# Mutations in an antibody Fv directed at a Pseudomonadaceae DUF3509 protein

The target was a DUF3509 domain-containing protein from Pseudomonadaceae.

Target sequence: MQFEYDNENLMMALELYKNKRIAIQLTCETGEPYSVLTTNIVDAVLADDEVCISDWNHPADLLEVVLASGRFEDTLAKRRTGFVDAPVWRIKCPELLAEIARLRS

Starting Fv, with heavy (HC) and light (LC) chains each numbered sequentially: VH: QVQLVQSGAEVKKPGSSVKVSCKASGGLSDHDVIHWVRQAPGQGLEWMGGIKAMNDKTDYNQRFKGRVTITADESTSTAYMELSSLRSEDTAVYYCARSSLATISLLAMRYWGQGTLVTVSS VL: DIVMTQTPLSLSVTPGQPASISCRSSQSLQATKSIHSLHWYLQKPGQSPQLLIYFASNRYSGVPDRFSGSGSGTDFTLKISRVEAEDVGVYYCMQSLQTPHTFGQGTKLEIK

Modelled complex:
Amino acid sequence: MQFEYDNENLMMALELYKNKRIAIQLTCETGEPYSVLTTNIVDAVLADDEVCISDWNHPADLLEVVLASGRFEDTLAKRRTGFVDAPVWRIKCPELLAEIARLRS
Amino acid sequence: QVQLVQSGAEVKKPGSSVKVSCKASGGLSDHDVIHWVRQAPGQGLEWMGGIKAMNDKTDYNQRFKGRVTITADESTSTAYMELSSLRSEDTAVYYCARSSLATISLLAMRYWGQGTLVTVSS
Amino acid sequence: DIVMTQTPLSLSVTPGQPASISCRSSQSLQATKSIHSLHWYLQKPGQSPQLLIYFASNRYSGVPDRFSGSGSGTDFTLKISRVEAEDVGVYYCMQSLQTPHTFGQGTKLEIK
Repeated sequence: MQFEYDNENLMMALELYKNKRIAIQLTCETGEPYSVLTTNIVDAVLADDEVCISDWNHPADLLEVVLASGRFEDTLAKRRTGFVDAPVWRIKCPELLAEIARLRS
Repeated sequence: QVQLVQSGAEVKKPGSSVKVSCKASGGLSDHDVIHWVRQAPGQGLEWMGGIKAMNDKTDYNQRFKGRVTITADESTSTAYMELSSLRSEDTAVYYCARSSLATISLLAMRYWGQGTLVTVSS
Repeated sequence: DIVMTQTPLSLSVTPGQPASISCRSSQSLQATKSIHSLHWYLQKPGQSPQLLIYFASNRYSGVPDRFSGSGSGTDFTLKISRVEAEDVGVYYCMQSLQTPHTFGQGTKLEIK
């Protein structure tokens, strides 16, 4: 899944953490890891299509671009980790939901 | 304070294996990448491979093809590098190093272990 | 593999004088328009390597401002504006654009 940020094309892919929660992996077009947008709050209660976002570790304009793609919905819920609250996003994109089902099979 | 503490020096015979440990004081985060880099006496640095803590996916330098195995144990916050079929040219200091995918890092190695001398001699 | 070539391989510098180290890659290290996957490390005698510069030009936390990095594409430079005795060691550039990650051969800096 491709999107533009910082005048460059970035790729988005889903991976699983060890606990089978969803990780949003960002990579450069070259394949090099750029960052992981999510944070794995192990004791948080999440639906199967929800992720916690580490918004304190990423530029706000990056998060805005990712949301503007329409692939995610900000649920407006938060989950606590340490001294910060992580936004909860829901995955809306059918292609990403299919990828999740494939990764979990 | 982030610190990587490695196991002690080892003397090995050709054909044997060595397993070096690297403990992350303060814990090993899901988004950490632990790299292994070696340095033969009087020589430069050589990247051997790395492991993503979040899912244990590894990537190896093809130069070590089949001889290196990198693992991690989240419960002890410790990464391991095992090098098999040792040769005299594997005599080197072996470092672990840590980068993070939690922020935009492009795998810069911010923290390094103290190094582990492995001597391979008959 | 991306080959990293450093020049010179050895420098002998009078304290207070500038030093400059070149690193050239066999292909572009541009990761995004504004970011190059090129980093500089210093290995002081008897020590582990330490990060000096990341993304070609960003000083890592605690690195003195006499160190600066520059460059783009395939050509990168580390500069020390005024060399001090504590700067002695071997300097390495490294690319992290793709695996295997590769280092330059190193540049040994000595005090004259």

All structures and outcomes described here were predicted computationally, and none was tested experimentally.

## HC D30S and LC Q98S

In the starting design, which served as the first template, HC D30 rested against target Y17 and hydrogen-bonded to target N40. LC Q98 had no consistent contact. Predicted binding was weaker with the serines. HC S30 only grazed Y17 and N40, while LC S98 remained unengaged, and LC A31 gained contact with target C28. Losing the aspartate's interactions was the likelier cause, although the mutations were not separated.

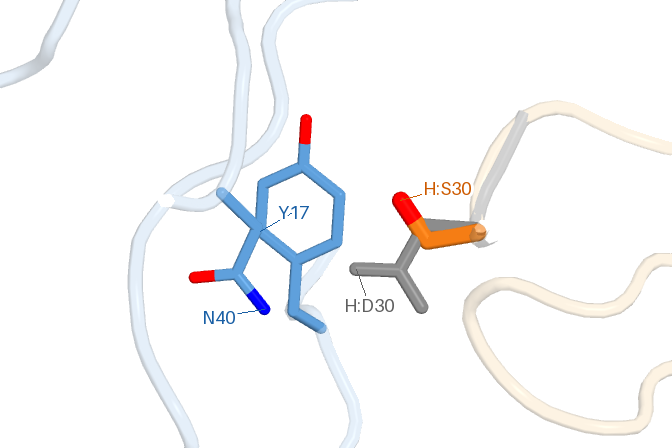
HC D30S beside target Y17 and N40, with the old side chain in gray, the new one in orange and target residues in blue. Here and below, any dashes link polar atoms that lie close in one sampled model; some don't hold up in repeat predictions, and the text doesn't count them.

## HC N55I and LC A31Y

HC N55 formed a hydrogen bond with target E15, and LC A31 lightly brushed target C28. This mutant came out far behind in the prediction. It could not be placed reliably on the target, so its contacts were unknown. An isoleucine side chain cannot hydrogen-bond, and tyrosine needs much more room than alanine; either could have been responsible.

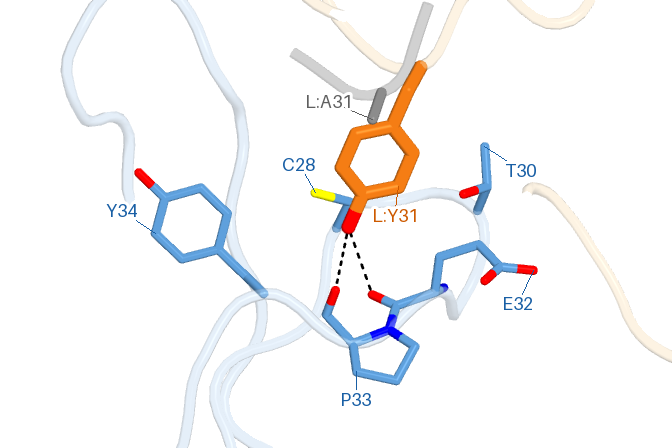
LC A31Y with target C28, T30, E32, P33 and Y34.

## HC M54E and LC S34D

HC M54 lay against target E15 and Y17 and shared a backbone hydrogen bond with target K18, whereas LC S34 had no regular partner. Making both acidic decreased predicted affinity sharply. No dependable binding mode emerged. A carboxylate next to E15 may have replaced favorable packing with repulsion, though the LC aspartate could also have contributed.

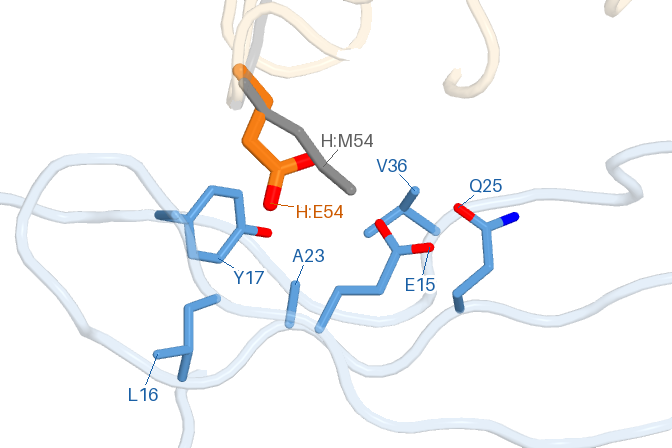
HC M54E, overlaid on the template's pose, with target E15, L16, Y17, A23, Q25 and V36.

## HC D30V and HC M54H

Both original residues contacted target Y17; HC D30 also bonded to target N40, and HC M54 met target E15 and K18. The predicted effect was strongly negative, and the arrangement of the complex became uncertain. Valine lacks aspartate's hydrogen-bond acceptors, and histidine is more rigid and polar than methionine, so the fit around Y17 probably suffered.

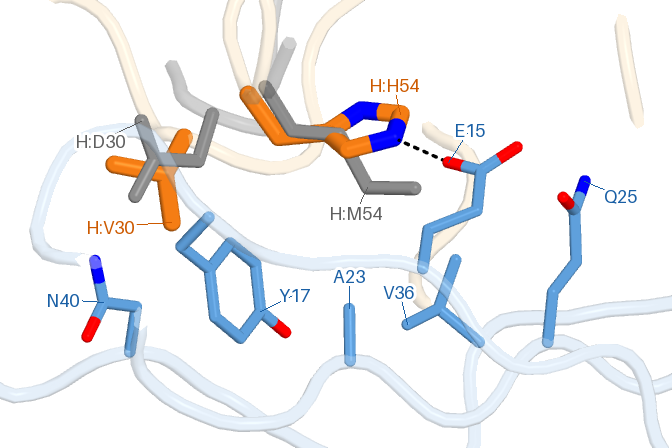
HC M54H and HC D30V among target E15, Y17, A23, Q25, V36 and N40.

## HC K52S and HC M54Y

HC K52 made a salt bridge to target E15, against which HC M54 also packed. With serine and tyrosine in their places, predicted binding was much weaker. The Fv again found no well-defined position. Loss of the charge pair and crowding by the aromatic ring were both plausible explanations.

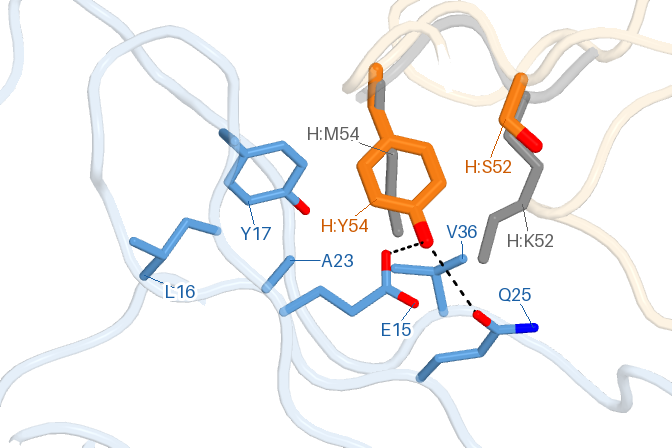
HC M54Y and HC K52S near target E15, L16, Y17, A23, Q25 and V36.

## HC N55D and HC L101Y

This mutant altered HC N55, a hydrogen-bond partner of target E15, and HC L101, which sat against target P33 and V36 and paired with the V36 backbone. The mutations were expected to hurt considerably. Without a reliable complex, the cause could only be surmised: aspartate might repel E15, and tyrosine might be too large for the leucine's site.

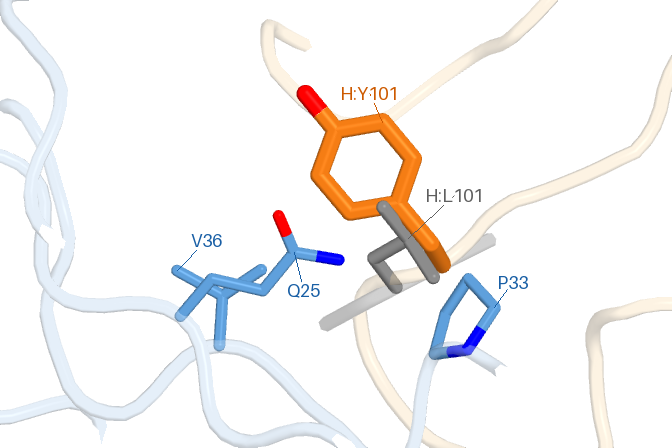
HC L101Y with target Q25, P33 and V36.

## HC N55Y and LC T32H

Aromatic rings replaced HC N55, bonded to target E15, and LC T32, which lay against target E8 and Y34. Predicted affinity decreased greatly, and no trustworthy placement was obtained. Both sites may prefer compact polar side chains, but their contributions could not be distinguished.

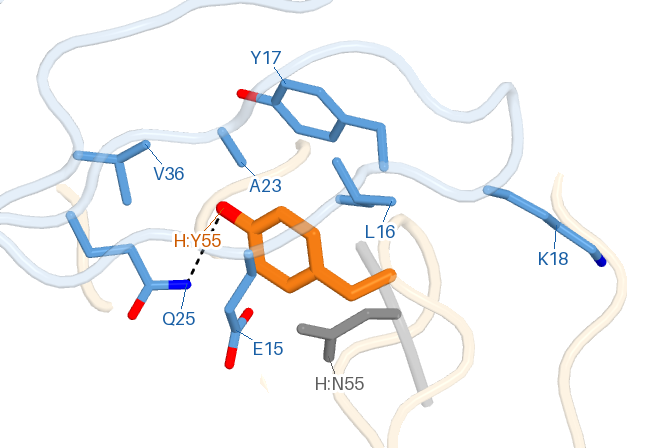
HC N55Y with target E15, L16, Y17, K18, A23, Q25 and V36.

## HC L107N and LC S34K

HC L107 made a nonpolar contact with target P33, while LC S34 had no lasting contact. The mutant came out ahead in the prediction and became the template. HC N107 hydrogen-bonded to target E32 and the P33 backbone, and LC K34 reached target D6 to form a salt bridge.

In CDR-H3, HC A102 and HC I104 gained backbone hydrogen bonds to target V36 and Y34, respectively, although HC L101 lost its packing against V36. The benefit probably reflected a long, positive side chain meeting an acidic stretch of the target, better backbone pairing along its strand, or both.

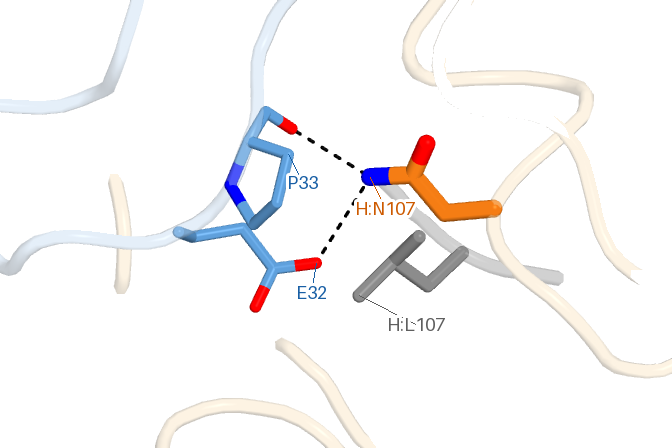
HC L107N beside target E32 and P33.

## LC T32S and LC L97H

In the new template, LC T32 rested against target E8 and C28, and LC L97 only skimmed target T30 and E32. Predicted affinity increased, and both mutations were carried forward. LC S32 hydrogen-bonded to E8, while LC H97 packed against T30 and E32 and bonded to the latter. LC K34 added contacts with target D6 and E8, whereas HC N107 lost its bond to E32. Well-placed hydrogen-bond donors appeared to suit these glutamates better than packing alone.

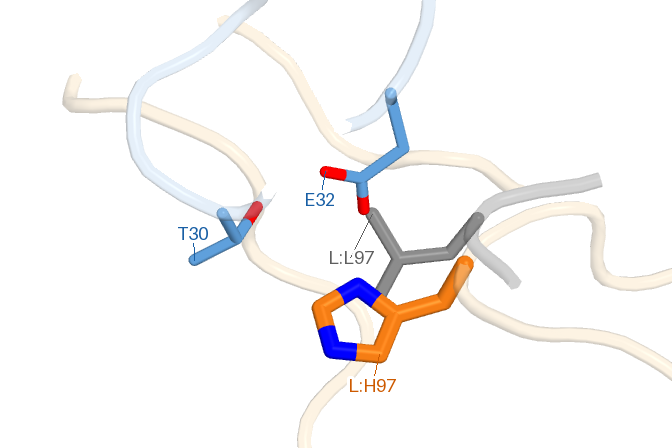
LC L97H beside target T30 and E32.

## HC N107M and LC K34R

HC N107 bonded to the backbone of target P33, and LC K34 held target D6 through a salt bridge while also contacting E8. Predicted binding was essentially unchanged, so the template was retained. HC M107 lay against target P33 and Y34, LC R34 formed salt bridges with D6 and E8, and HC T103 lost contact with target N57. Unless opposing effects cancelled, either basic residue served at LC 34, and HC 107 did not need to be polar.

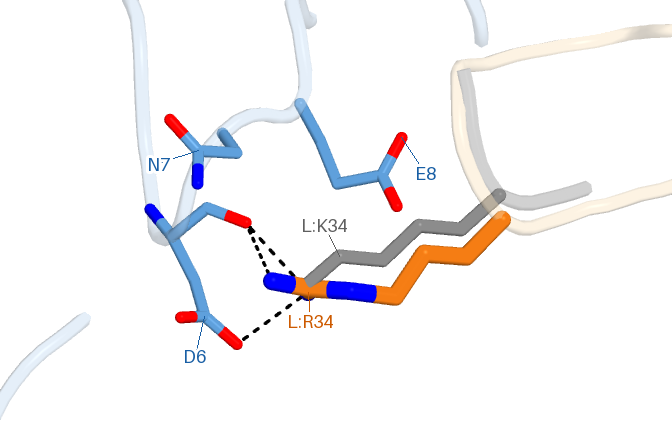
LC K34R with target D6, N7 and E8.

## HC A102Y and LC K34T

HC A102 paired with the backbone of target V36, and LC K34 engaged target D6 and E8. The predicted effect of replacing them was negative. HC Y102 kept the backbone bond and added hydrogen bonds to target W56 and N57. LC T34 bonded to E8 but no longer reached D6. Elsewhere, target E32 exchanged partners, and contacts with target Y17 and T30 were lost. The missing salt bridge may have outweighed the tyrosine's additions, although the tyrosine could itself have disturbed the fit.

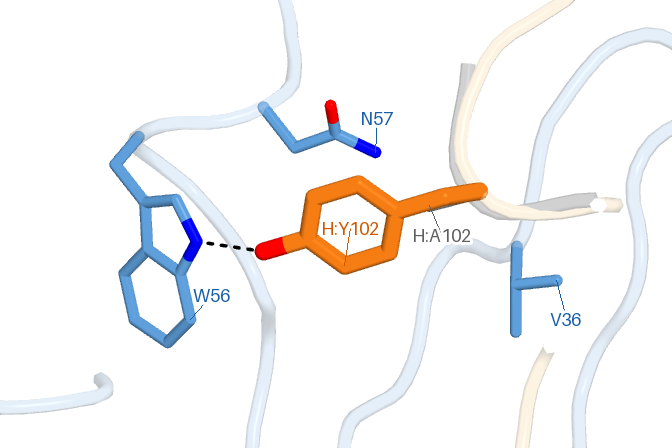
HC A102Y with target V36, W56 and N57.

## HC K57D and HC L101Y

HC K57 made only glancing contact with target E15; HC L101 packed against target P33 and bonded to the V36 backbone. Predicted binding was far weaker for this mutant. HC D57 had no stable partner. HC Y101 touched target Q25, P33 and V36 but gave up the backbone bond, and LC K34 lost its bond to the target D6 backbone. The ring may have disrupted strand pairing, while charge reversal near E15 may have added an electrostatic cost.

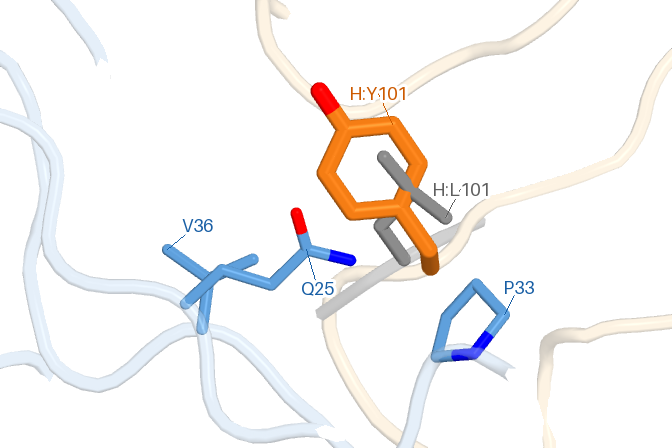
HC L101Y alongside target Q25, P33 and V36.

## HC K52R and HC D56Q

HC K52 and HC D56 formed salt bridges with target E15 and K18, respectively. Their replacement was expected to hurt substantially. HC R52 preserved its bridge and added a hydrogen bond to target Q25, but neutral HC Q56 scarcely reached K18. LC H97 also lost its hold on target E32. Loss of the K18 charge pair was the simplest explanation, though the bulkier arginine could not be excluded.

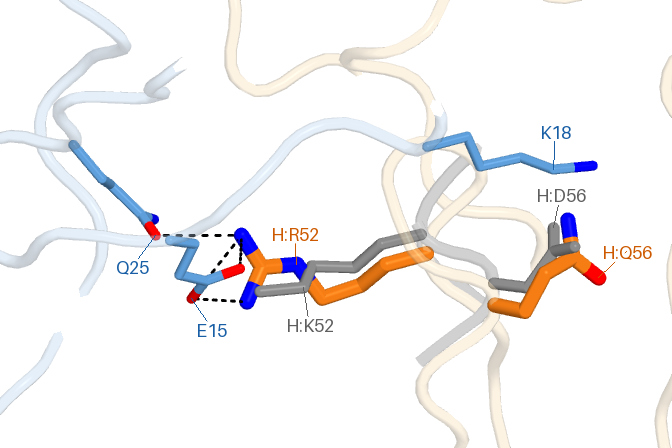
HC K52R and HC D56Q with target E15, K18 and Q25.

## HC N107L and LC K34S

These mutations restored the starting residues at HC N107, bonded to the target P33 backbone, and LC K34, which engaged target D6 and E8. The mutant came out far behind the template in the prediction. HC L107 packed against P33 again, and LC S34 bonded to E8 without reaching D6. The backbone bonds from HC A102 and HC I104 to the target strand disappeared. This supported the inference that the salt bridge, the strand pairing or both underlay the earlier gain.

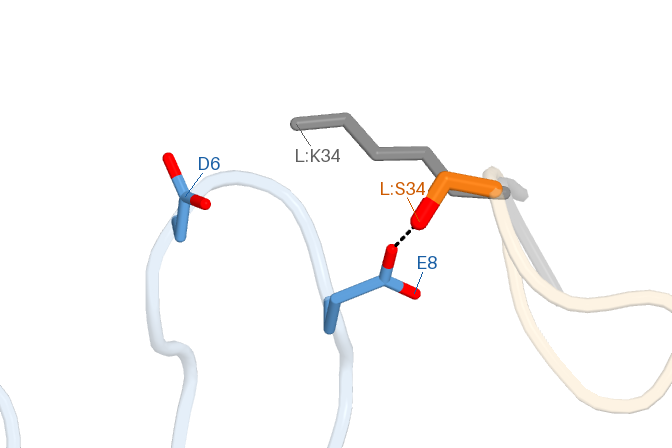
LC K34S beside target D6 and E8.

## HC H31D and HC A53L

HC H31 hydrogen-bonded to target Y17 and packed against Y17 and V36, while HC A53 just brushed target K18. Predicted binding was stronger, and this mutant became the template. HC D31 kept only the V36 contact, and HC L53 still hardly touched K18, so their own contacts did not explain the gain. Nearby, HC K52 acquired a hydrogen bond to target Q25 and HC M54 reached V36, suggesting that CDR-H2 had settled more favorably.

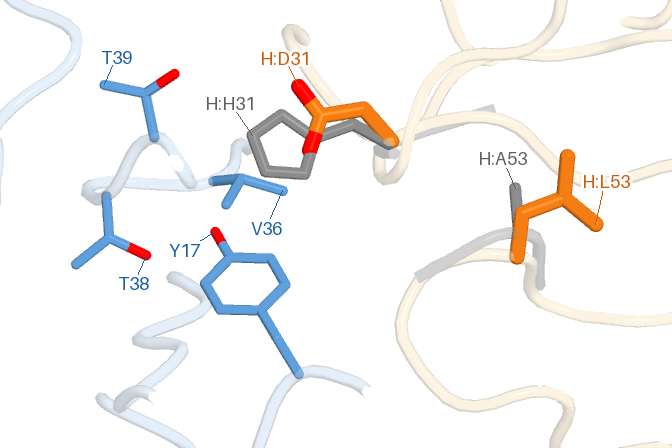
HC H31D and HC A53L with target Y17, V36, T38 and T39.

## HC N55D and HC L101F

HC N55 still bonded to target E15, and HC L101 still met target P33 and the V36 backbone. Predicted affinity decreased steeply, and the template was kept. HC D55 placed a negative charge close to E15, and HC K52 lost its bond to target Q25. HC F101 retained the backbone bond and packed against P33 and V36. Repulsion therefore seemed the likelier cause, although every mutant with an aromatic residue at HC 101 had also fared poorly.

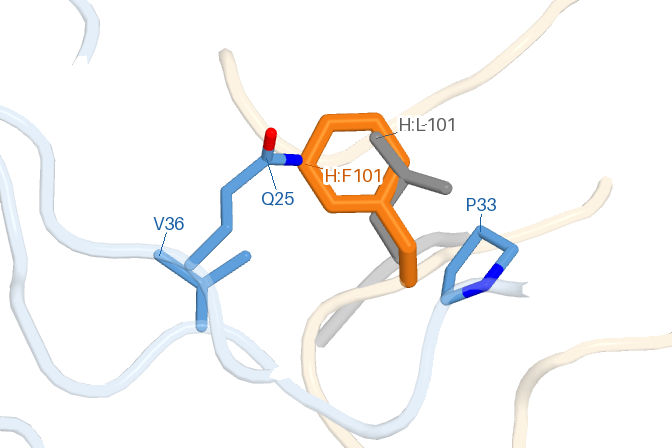
HC L101F with target Q25, P33 and V36.

## The design with HC H31D, A53L and L107N and LC T32S, S34K and L97H

The best design carried these six mutations. It came out far ahead of the starting Fv in the prediction, and its interface was modelled with confidence.

Final sequence: VH: QVQLVQSGAEVKKPGSSVKVSCKASGGLSDDDVIHWVRQAPGQGLEWMGGIKLMNDKTDYNQRFKGRVTITADESTSTAYMELSSLRSEDTAVYYCARSSLATISLNAMRYWGQGTLVTVSS VL: DIVMTQTPLSLSVTPGQPASISCRSSQSLQASKKIHSLHWYLQKPGQSPQLLIYFASNRYSGVPDRFSGSGSGTDFTLKISRVEAEDVGVYYCMQSHQTPHTFGQGTKLEIK

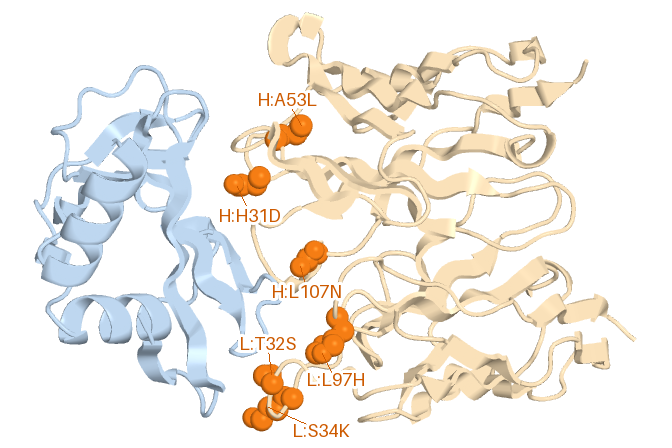
The whole final complex, with the target in pale blue, the Fv in pale orange and side chains that differ from the start as orange spheres.

Because mutations were always made in pairs, preferences at single positions remained inferences. In CDR-H2, the predictions favored complementary charges and hydrogen bonds: HC K52 and the neutral amide of HC N55 facing target E15, and acidic HC D56, joined by framework HC E74, facing target K18. Flexible, nonpolar HC M54 covered target Y17, A23, Q25 and V36. In CDR-H1, HC D30 engaged target Y17 and N40, and HC D31 lay against V36.

In CDR-H3, they favored backbone pairing of HC L101, A102 and I104 with target V36 and Y34, with an aliphatic side chain at HC 101. In the light chain, they favored hydrogen-bond donors, namely small LC S32 at target E8, and LC S37 and H97 at target E32. Lysine or arginine was preferred at LC 34, near target D6 and E8, although LC K34 retained only its backbone bond to E8 in the final complex.

The predictions disfavored mutants that brought acidic residues near target E15, replaced HC M54 or N55, removed the charge at HC 30, 52 or 56 or LC 34, or put an aromatic ring at HC 101. Extra contacts from larger side chains did not compensate when an established charge pair or backbone bond was lost.